# Mutational analysis of a minibinder against Fasciola cystatin

## The starting interface

The starting design was a 65-residue minibinder with three strands and a helix, directed at a cystatin from the liver fluke Fasciola. All structures, and all gains, losses and neutral effects reported here, were computed rather than measured.

Target sequence: MKLITFWICLICVSGCRSTEKRLCGGYDEPKAVQQDDIDKFESIVTENLRRSGSLTRNAYLTFLTVSKQVVAGINYKFLVKSSGGQCFEVLLFEPLPHTELPPSVKSFTPVECPS

Starting binder: GNPSDYKYIAYVKRDSNDPNEYFIWIFEGEELLEKFTLSKSEARQLYKKYKDEIYFIDYGYGLLQ

Computed backbone of the complex, before any changes:
């Protein structure tokens, strides 16, 4: 075992104990979507839903919550609400920054809106 | 430094929804060795200890400087 791998493994174990809900490979708890994420992903998500026929051309999306999963990149699970009142769960993949590849919508599913 | 002088590269990105959480990926060449979610203090500790052995790329926020 390389010394770096050993030390990194010790940090990983400690991190899992201090934030159990995320460090073991699952999605984190949904949180309000910050403006930085909206600025980055809104047009990609909106256009994907429009091309699929799930969003009319005059409709817009409100981003309600996001949860994130660390993979070889970042998976985002967005809860969005259209101006027409329909909600969707949108799965988006952001590749690692060094690849210089664009993020992409993997899927979306109609869901009940939160009350 | 020059990234070609290092055996390992670390990509560091802060969670945009939690300023105390950082995503870190450690590579050897094109091979992903480890992936972590660390607290701010843990990420700074990792950086301080390994900055001479790992080339760190920080995607904003200045944590590792």
């Amino acid at each position: 075992m390389k010394l770096i791998t050993f030390w990194i493994c010790l940090i990983c174990v400690s991190g899992c104990r201090s934030t159990e809900k995320r460090l073991c490979g699952g999605y984190d708890e949904p949180k309000a979507v910050q403006q930085d994420d909206i600025d980055k992903f809104e047009s990609i998500v909106t256009e994907n839903l429009r091309r699929s026929g799930s969003l009319t051309r005059n409709a817009y999306l409100t981003f309600l919550t996001v949860s994130k999963q660390v993979v070889a990149g970042i998976n985002y699970k967005f809860l969005v609400k259209s101006s027409g009142g329909q909600c969707f769960e949108v799965l988006l993949f952001e590749p690692l920054p060094h690849t210089e590849l664009p993020p992409s919508v993997k899927s979306f599913t109609p869901v009940e809106c939160p009350s | 430094g020059n990234p070609s002088d290092y055996k390992y590269i670390a990509y560091v990105k802060r969670d945009s929804n939690d300023p105390n959480e950082y995503f870190i990926w450690i590579f050897e060449g094109e091979e992903l060795l480890e992936k972590f979610t660390l607290s701010k203090s843990e990420a700074r500790q990792l950086y301080k200890k390994y900055k001479d052995e790992i080339y760190f790329i920080d995607y904003g926020y200045g944590l590792l400087q």

The binder's second strand laid F23, W25 and F27 across a largely nonpolar surface that included target V70, I74 and L96. At one edge, binder D15, S16 and N17 made polar contacts with target K68. At another, binder Y11 and Y59 met target H98 and P97, respectively. Binder Y8, F36 and Y50 rested against the target's N-terminal helix. Each candidate was made from the current lead, initially this design, and compared with it.

## The polar loop and the N-terminal contacts

The first candidate carried S16D, replacing a loop serine that hydrogen-bonded to target D37 and K68. The predicted effect on affinity was detrimental, and the complex could not be modelled with confidence. Aspartate probably put a negative charge too near target D37 while removing a hydrogen-bond donor.

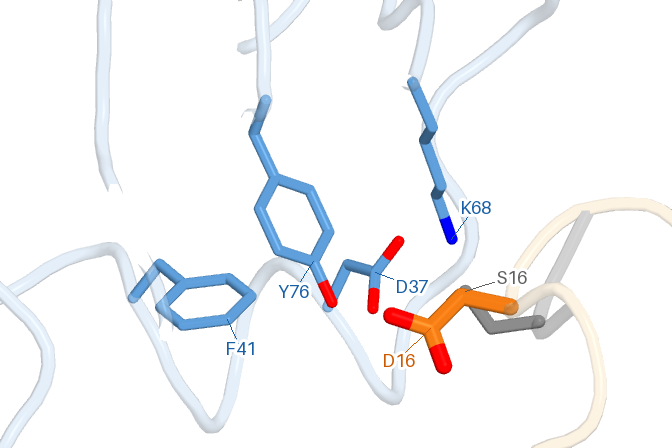
S16D overlaid on the earlier pose near target D37 and K68, with the old side chain gray, the new one orange and target residues blue. The close-ups each come from a single predicted structure, whose polar contacts are dashed; the text follows the consensus of the predictions, so the two can differ.

The binder was next changed by Y11Q and F36W. Y11 had rested on target H98, and F36 on target I8 and C12. What followed was a predicted impairment of binding, with no reliable placement on the target. Loss of the tyrosine ring or crowding by tryptophan could have been responsible.

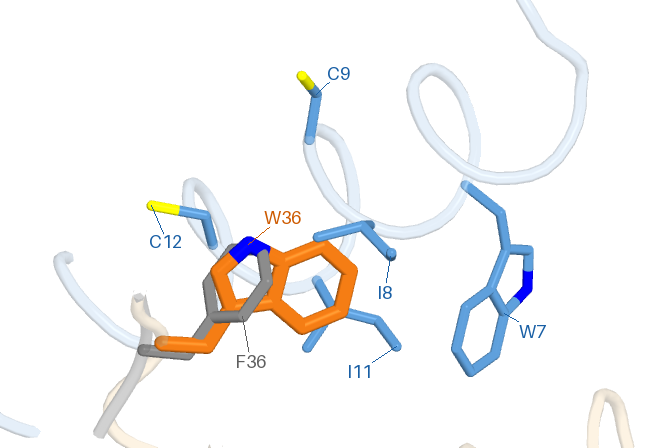
F36W overlaid on the earlier pose near target I8, I11 and C12.

L32I and E42Q altered a leucine lying against target A72 and a helix glutamate that grazed target G15. This variant was expected to bind about as well as the current lead. I32 kept the contact with A72, and Q42 only brushed target I11 and C12, consistent with a conservative exchange and a peripheral one.

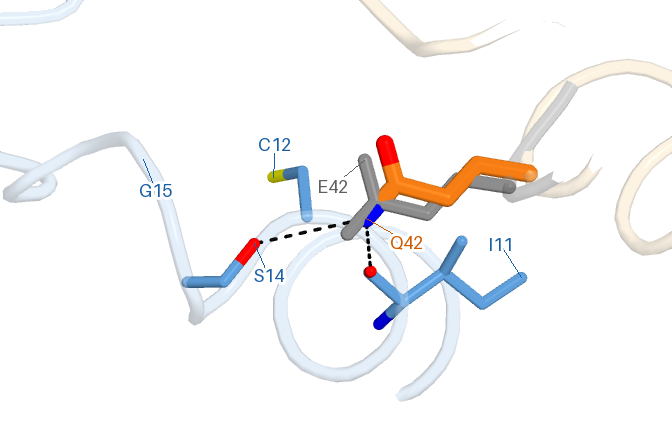
E42Q beside target I11, C12 and G15.

## The C-terminal loop and the central strands

Y59W enlarged a loop residue that touched target P97. The computed effect on affinity was strongly beneficial, and this candidate became the current lead. W59 spread across target I74, E94, P95, L96 and P97, while binder Y11 gained contact with P97 and a hydrogen bond to H98. The broad indole ring probably covered this surface more fully than tyrosine had.

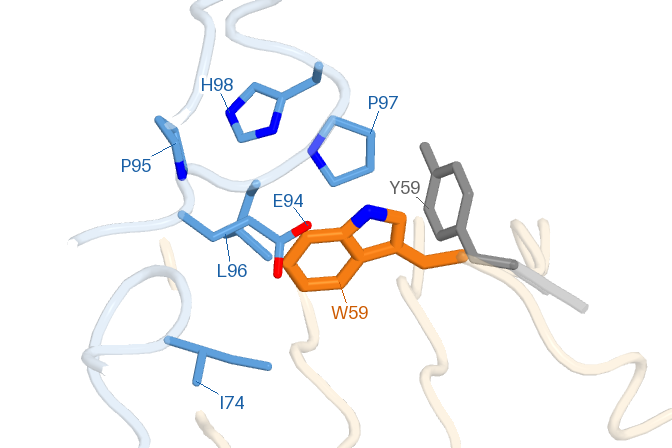
Y59W beside target I74 and E94 through H98.

T37I changed a third-strand threonine that had only glancing contact with target G15, R22 and V70. No net effect on binding was predicted. I37 packed against target K21, R22 and V70 and made a backbone hydrogen bond to R22, but these additions apparently counted for little.

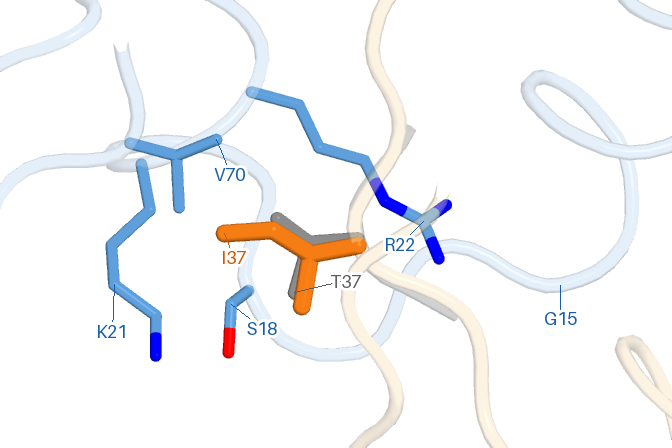
T37I beside target K21, R22 and V70.

F23Y added a hydroxyl to the ring lying on target V70 and I74. The variant was predicted to bind less avidly than the current lead. Y23 retained both partners, so the contacts did not explain the loss, although placing a polar group against nonpolar side chains may have been costly.

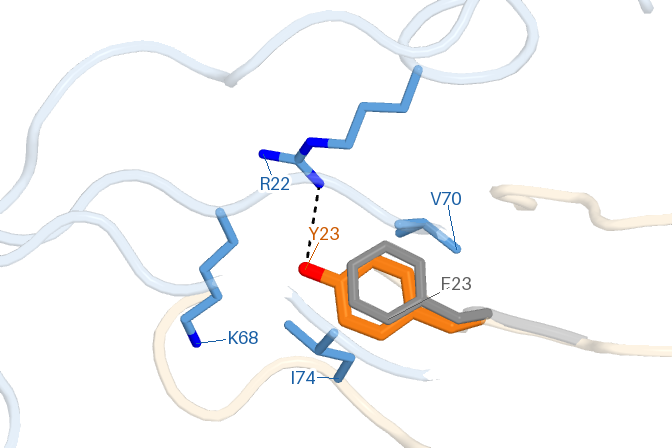
F23Y beside target K68, V70 and I74.

## The face against the target's N-terminal helix

Y8F and L33Q were introduced together, where Y8 had contacted target I4 and L33 had contacted target K2. The predicted effect on affinity was severely detrimental, and no dependable binding arrangement emerged. The loss of a hydroxyl at one site could not be separated from the loss of a hydrophobic side chain at the other.

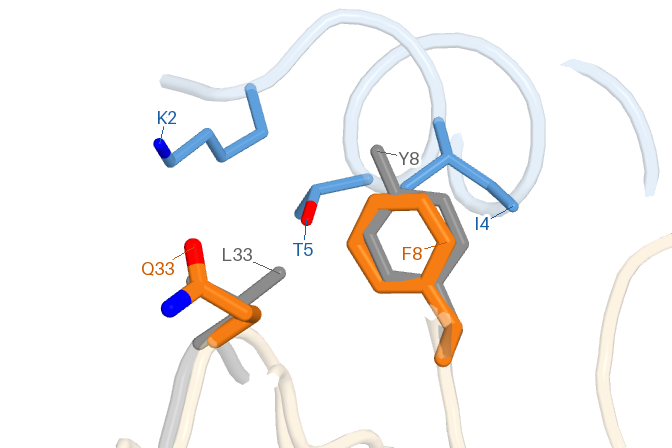
Y8F and L33Q overlaid on the earlier pose near target K2, I4 and T5.

The binder was then changed by L38H, at a leucine that just reached target C12. The modelled consequence was impaired binding. H38 packed against target I11, where a polar imidazole may have been a poor substitute for leucine.

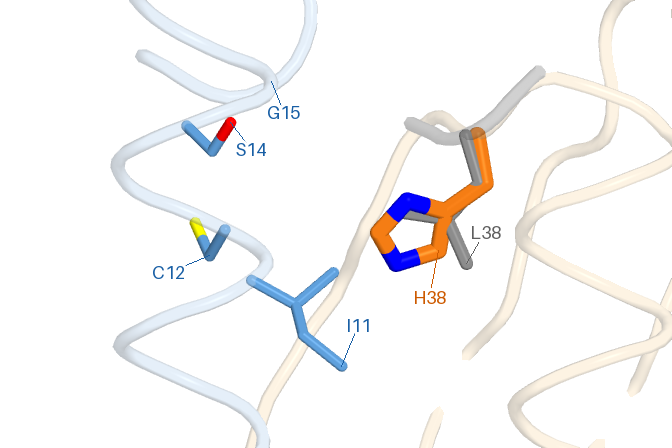
L38H beside target I11 and C12.

F36Y modified the phenylalanine resting on target I8. This candidate was expected to bind less tightly than the current lead. Y36 still touched I8, but binder I26 lost that residue, and binder Y50 and I54 lost target I4. The added hydroxyl may have disturbed how the target helix settled against this face.

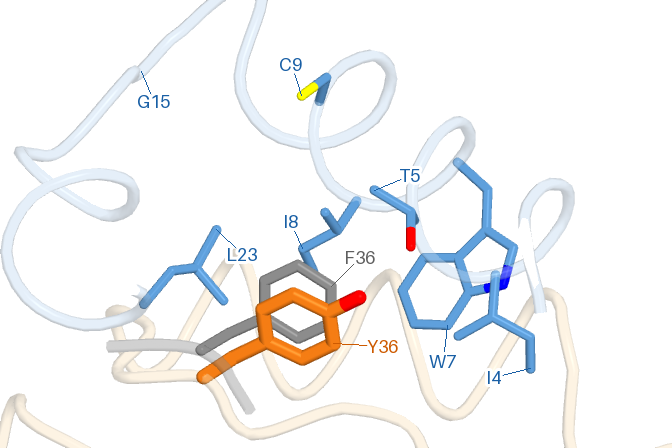
F36Y beside target I4, W7 and I8.

L46Q replaced a leucine in the binder's helix that also lay against target I8. The computed effect on affinity was unfavorable. Q46 made no persistent target contact, the binder shifted, and its Y50 separated from target I4. A polar amide probably suited this hydrophobic patch poorly.

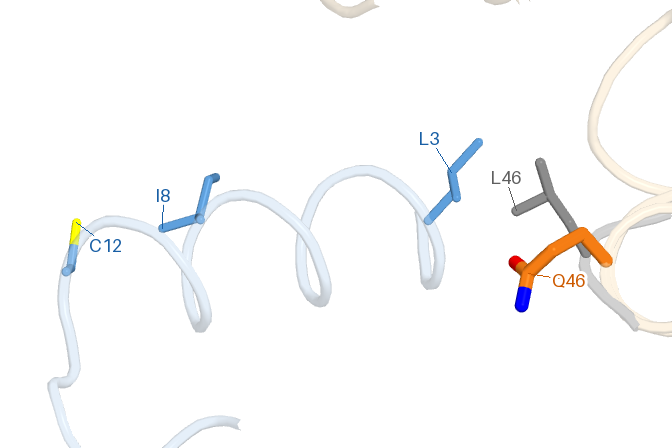
L46Q near target L3, I8 and C12.

## The H98 region and the interface margins

F27L substituted an aliphatic side chain for the ring touching target L96 and H98. A large enhancement of binding was predicted, and the candidate became the current lead, now carrying Y59W and F27L. L27 kept both partners. Binder Y11 moved its hydrogen bond to the backbone of H98, and binder E30 and L32 gained contacts with target H98 and A72, respectively. The smaller residue may have let its neighbors fit more closely.

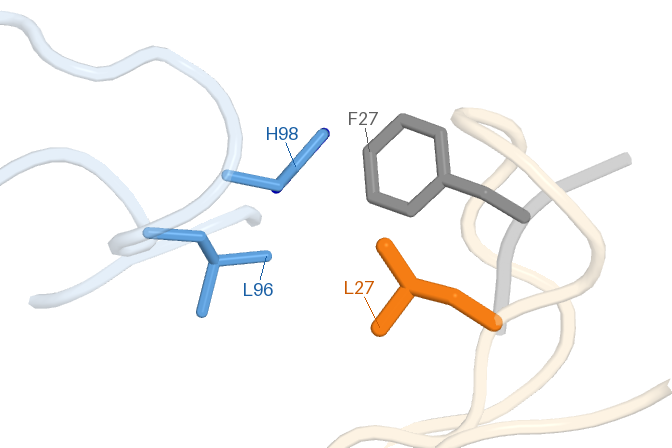
F27L beside target L96 and H98.

S16Q and L32F enlarged the serine bonded to target D37 and K68 and the leucine on target A72. The variant was predicted to bind far less avidly than the current lead. Q16 still bonded to D37 and reached target Q34 but lost K68, while F32 stayed on A72. Binder D15 lost its salt bridge to K68, and binder N17 lost hydrogen bonds to K68 and the target A32 backbone. Disruption of this network was a plausible cause, though a contribution from L32F could not be excluded.

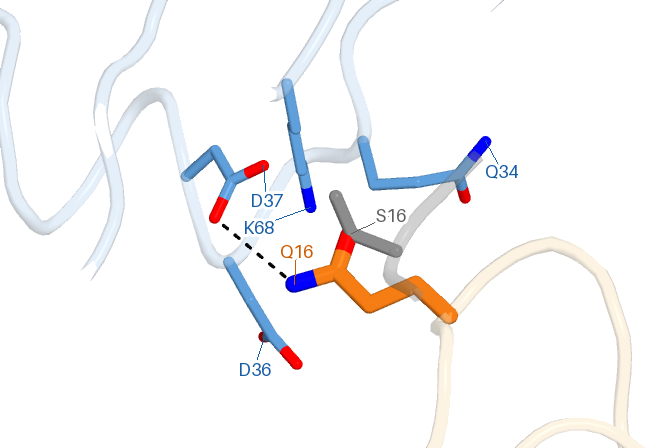
S16Q beside target Q34, D37 and K68.

Y50K replaced a helix tyrosine that, in the current lead, touched target I11. No effect on affinity was expected from the model. K50 lay against target W7, while binder F36 and L46 picked up I11, suggesting that this face could repack around the change.

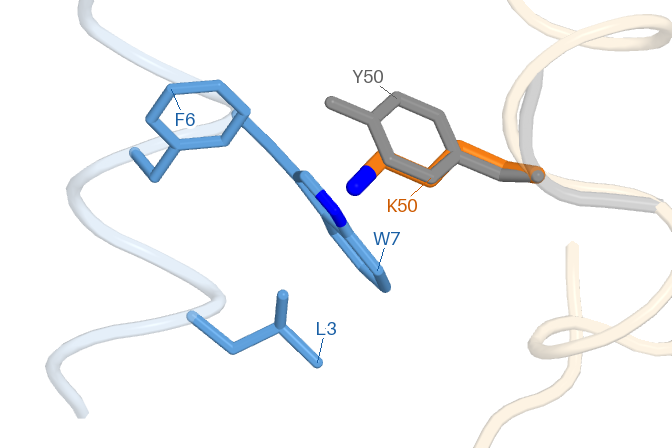
Y50K near target L3, F6 and W7, with the earlier binder overlaid on the new pose.

Y11T shortened a residue that packed on target P97 and H98 and hydrogen-bonded to the H98 backbone. What followed was a predicted weakening of binding. T11 retained only P97, and binder E30 also lost H98. Threonine was probably too short to span the distance that tyrosine had covered.

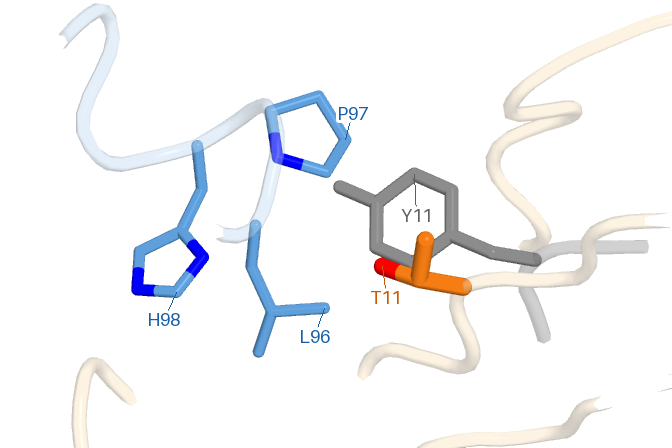
Y11T beside target L96, P97 and H98.

## The third strand and neighboring positions

T37E and W59M changed the threonine on target R22 and the tryptophan covering target I74 and E94 through P97. This variant was expected to bind about as avidly as the current lead. E37 touched target R22 and V70, whereas M59 kept only P97. The contacts did not explain the unchanged outcome. Either the mutations offset each other, or the broad coverage by W59 was dispensable in this background.

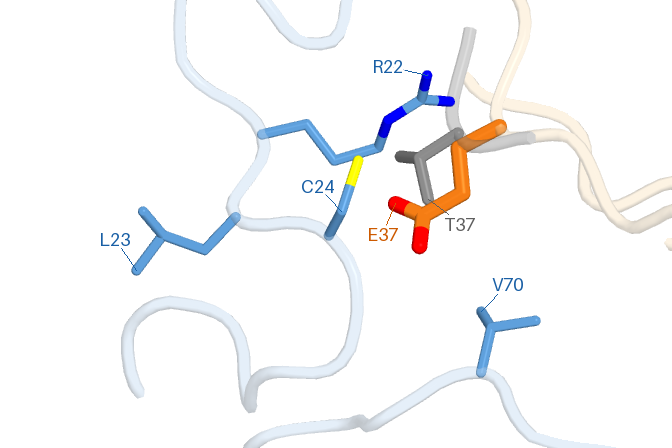
T37E beside target R22, C24 and V70.

F23M and K35W replaced the ring on target V70 and I74 and a lysine lying along target C24, V70 and V71. The predicted effect on affinity was detrimental. M23 kept its partners, and W35 packed on V70 and V71 and hydrogen-bonded to the V70 backbone, but lost C24. Flexible methionine may have fitted less well than a rigid ring, although neither mutation was tested alone.

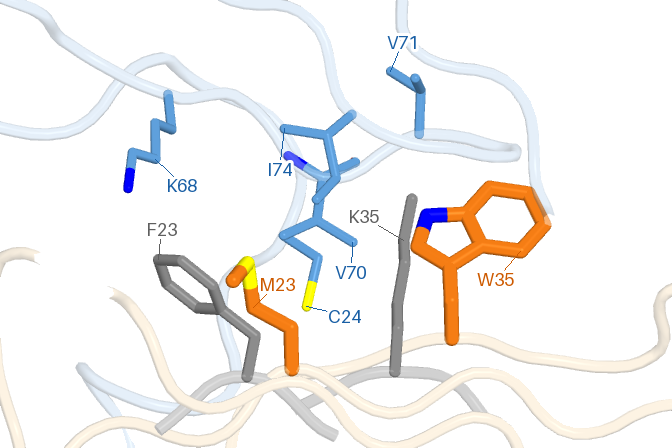
F23M and K35W beside target C24, V70, V71 and I74.

The binder was changed by T37W, again at the threonine contacting target R22. Computed binding showed no net change. W37 reached target R22, D28, K68 and V70, yet, as with isoleucine, wider contact brought no advantage, suggesting a permissive position.

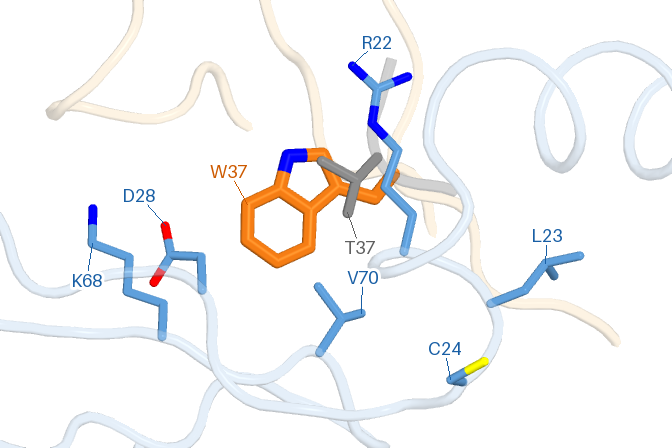
T37W beside target R22, D28, K68 and V70.

L46M altered a leucine that by this stage only skimmed target I11. The variant was predicted to bind about as well as the current lead. M46 had no lasting target contact. The same had been true of glutamine in an earlier background, so hydrophobic character may have mattered more here than direct contact.

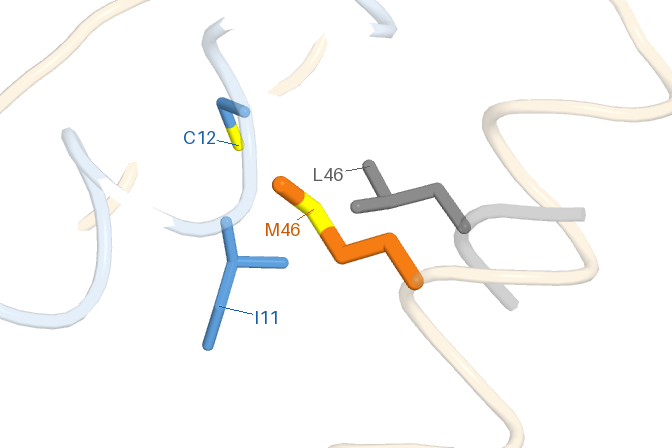
L46M near target I11 and C12.

F36M and Y61R changed a phenylalanine then resting on target C12 and a loop tyrosine with no stable target contact. The predicted effect on affinity was beneficial, and the candidate became the current lead. M36 packed against target I8, and R61 formed a salt bridge with target D36. An adaptable nonpolar side chain and a new charge pair could each have helped, but their contributions were not separated.

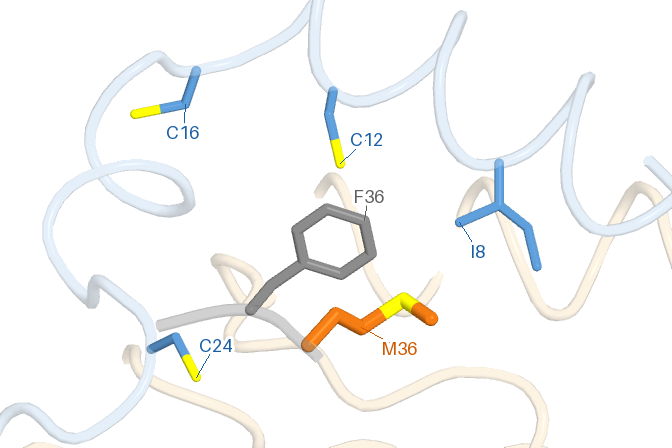
F36M beside target I8 and C12.

## The final design and the target's preferences

The best design carried F27L, F36M, Y59W and Y61R. It was predicted to bind far better than the starting design, with a confidently modelled interface.

Final binder: GNPSDYKYIAYVKRDSNDPNEYFIWILEGEELLEKMTLSKSEARQLYKKYKDEIYFIDWGRGLLQ

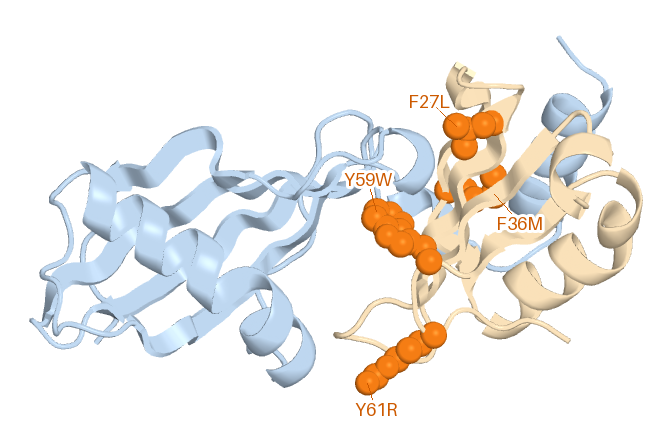
The whole final complex, with the target pale blue, the binder pale orange and side chains that differ from the start as orange spheres.

The predictions favored a hydrophobic center on target V70, I74 and L96, supplied by binder F23 and W25, although W25 was never varied. Around target P97 and H98, they favored a long, hydrogen-bonding tyrosine at binder position 11, leucine over phenylalanine at 27, and tryptophan over tyrosine at 59. Methionine at 59 was tolerated alongside T37E.

At the polar edge, the models favored a small, neutral serine at binder position 16, with D15 and N17 also engaging target K68. Arginine at 61 opposite target D36 and methionine at 36 against target I8 were favored as a pair.

The predictions argued against added polarity at binder positions 23, 36, 38 and 46, an acidic residue at 16, and a short side chain at 11. The combinations Y8F with L33Q and S16Q with L32F fared especially poorly. Position 37 accepted varied side chains and position 50 accepted lysine, but neither offered a predicted gain.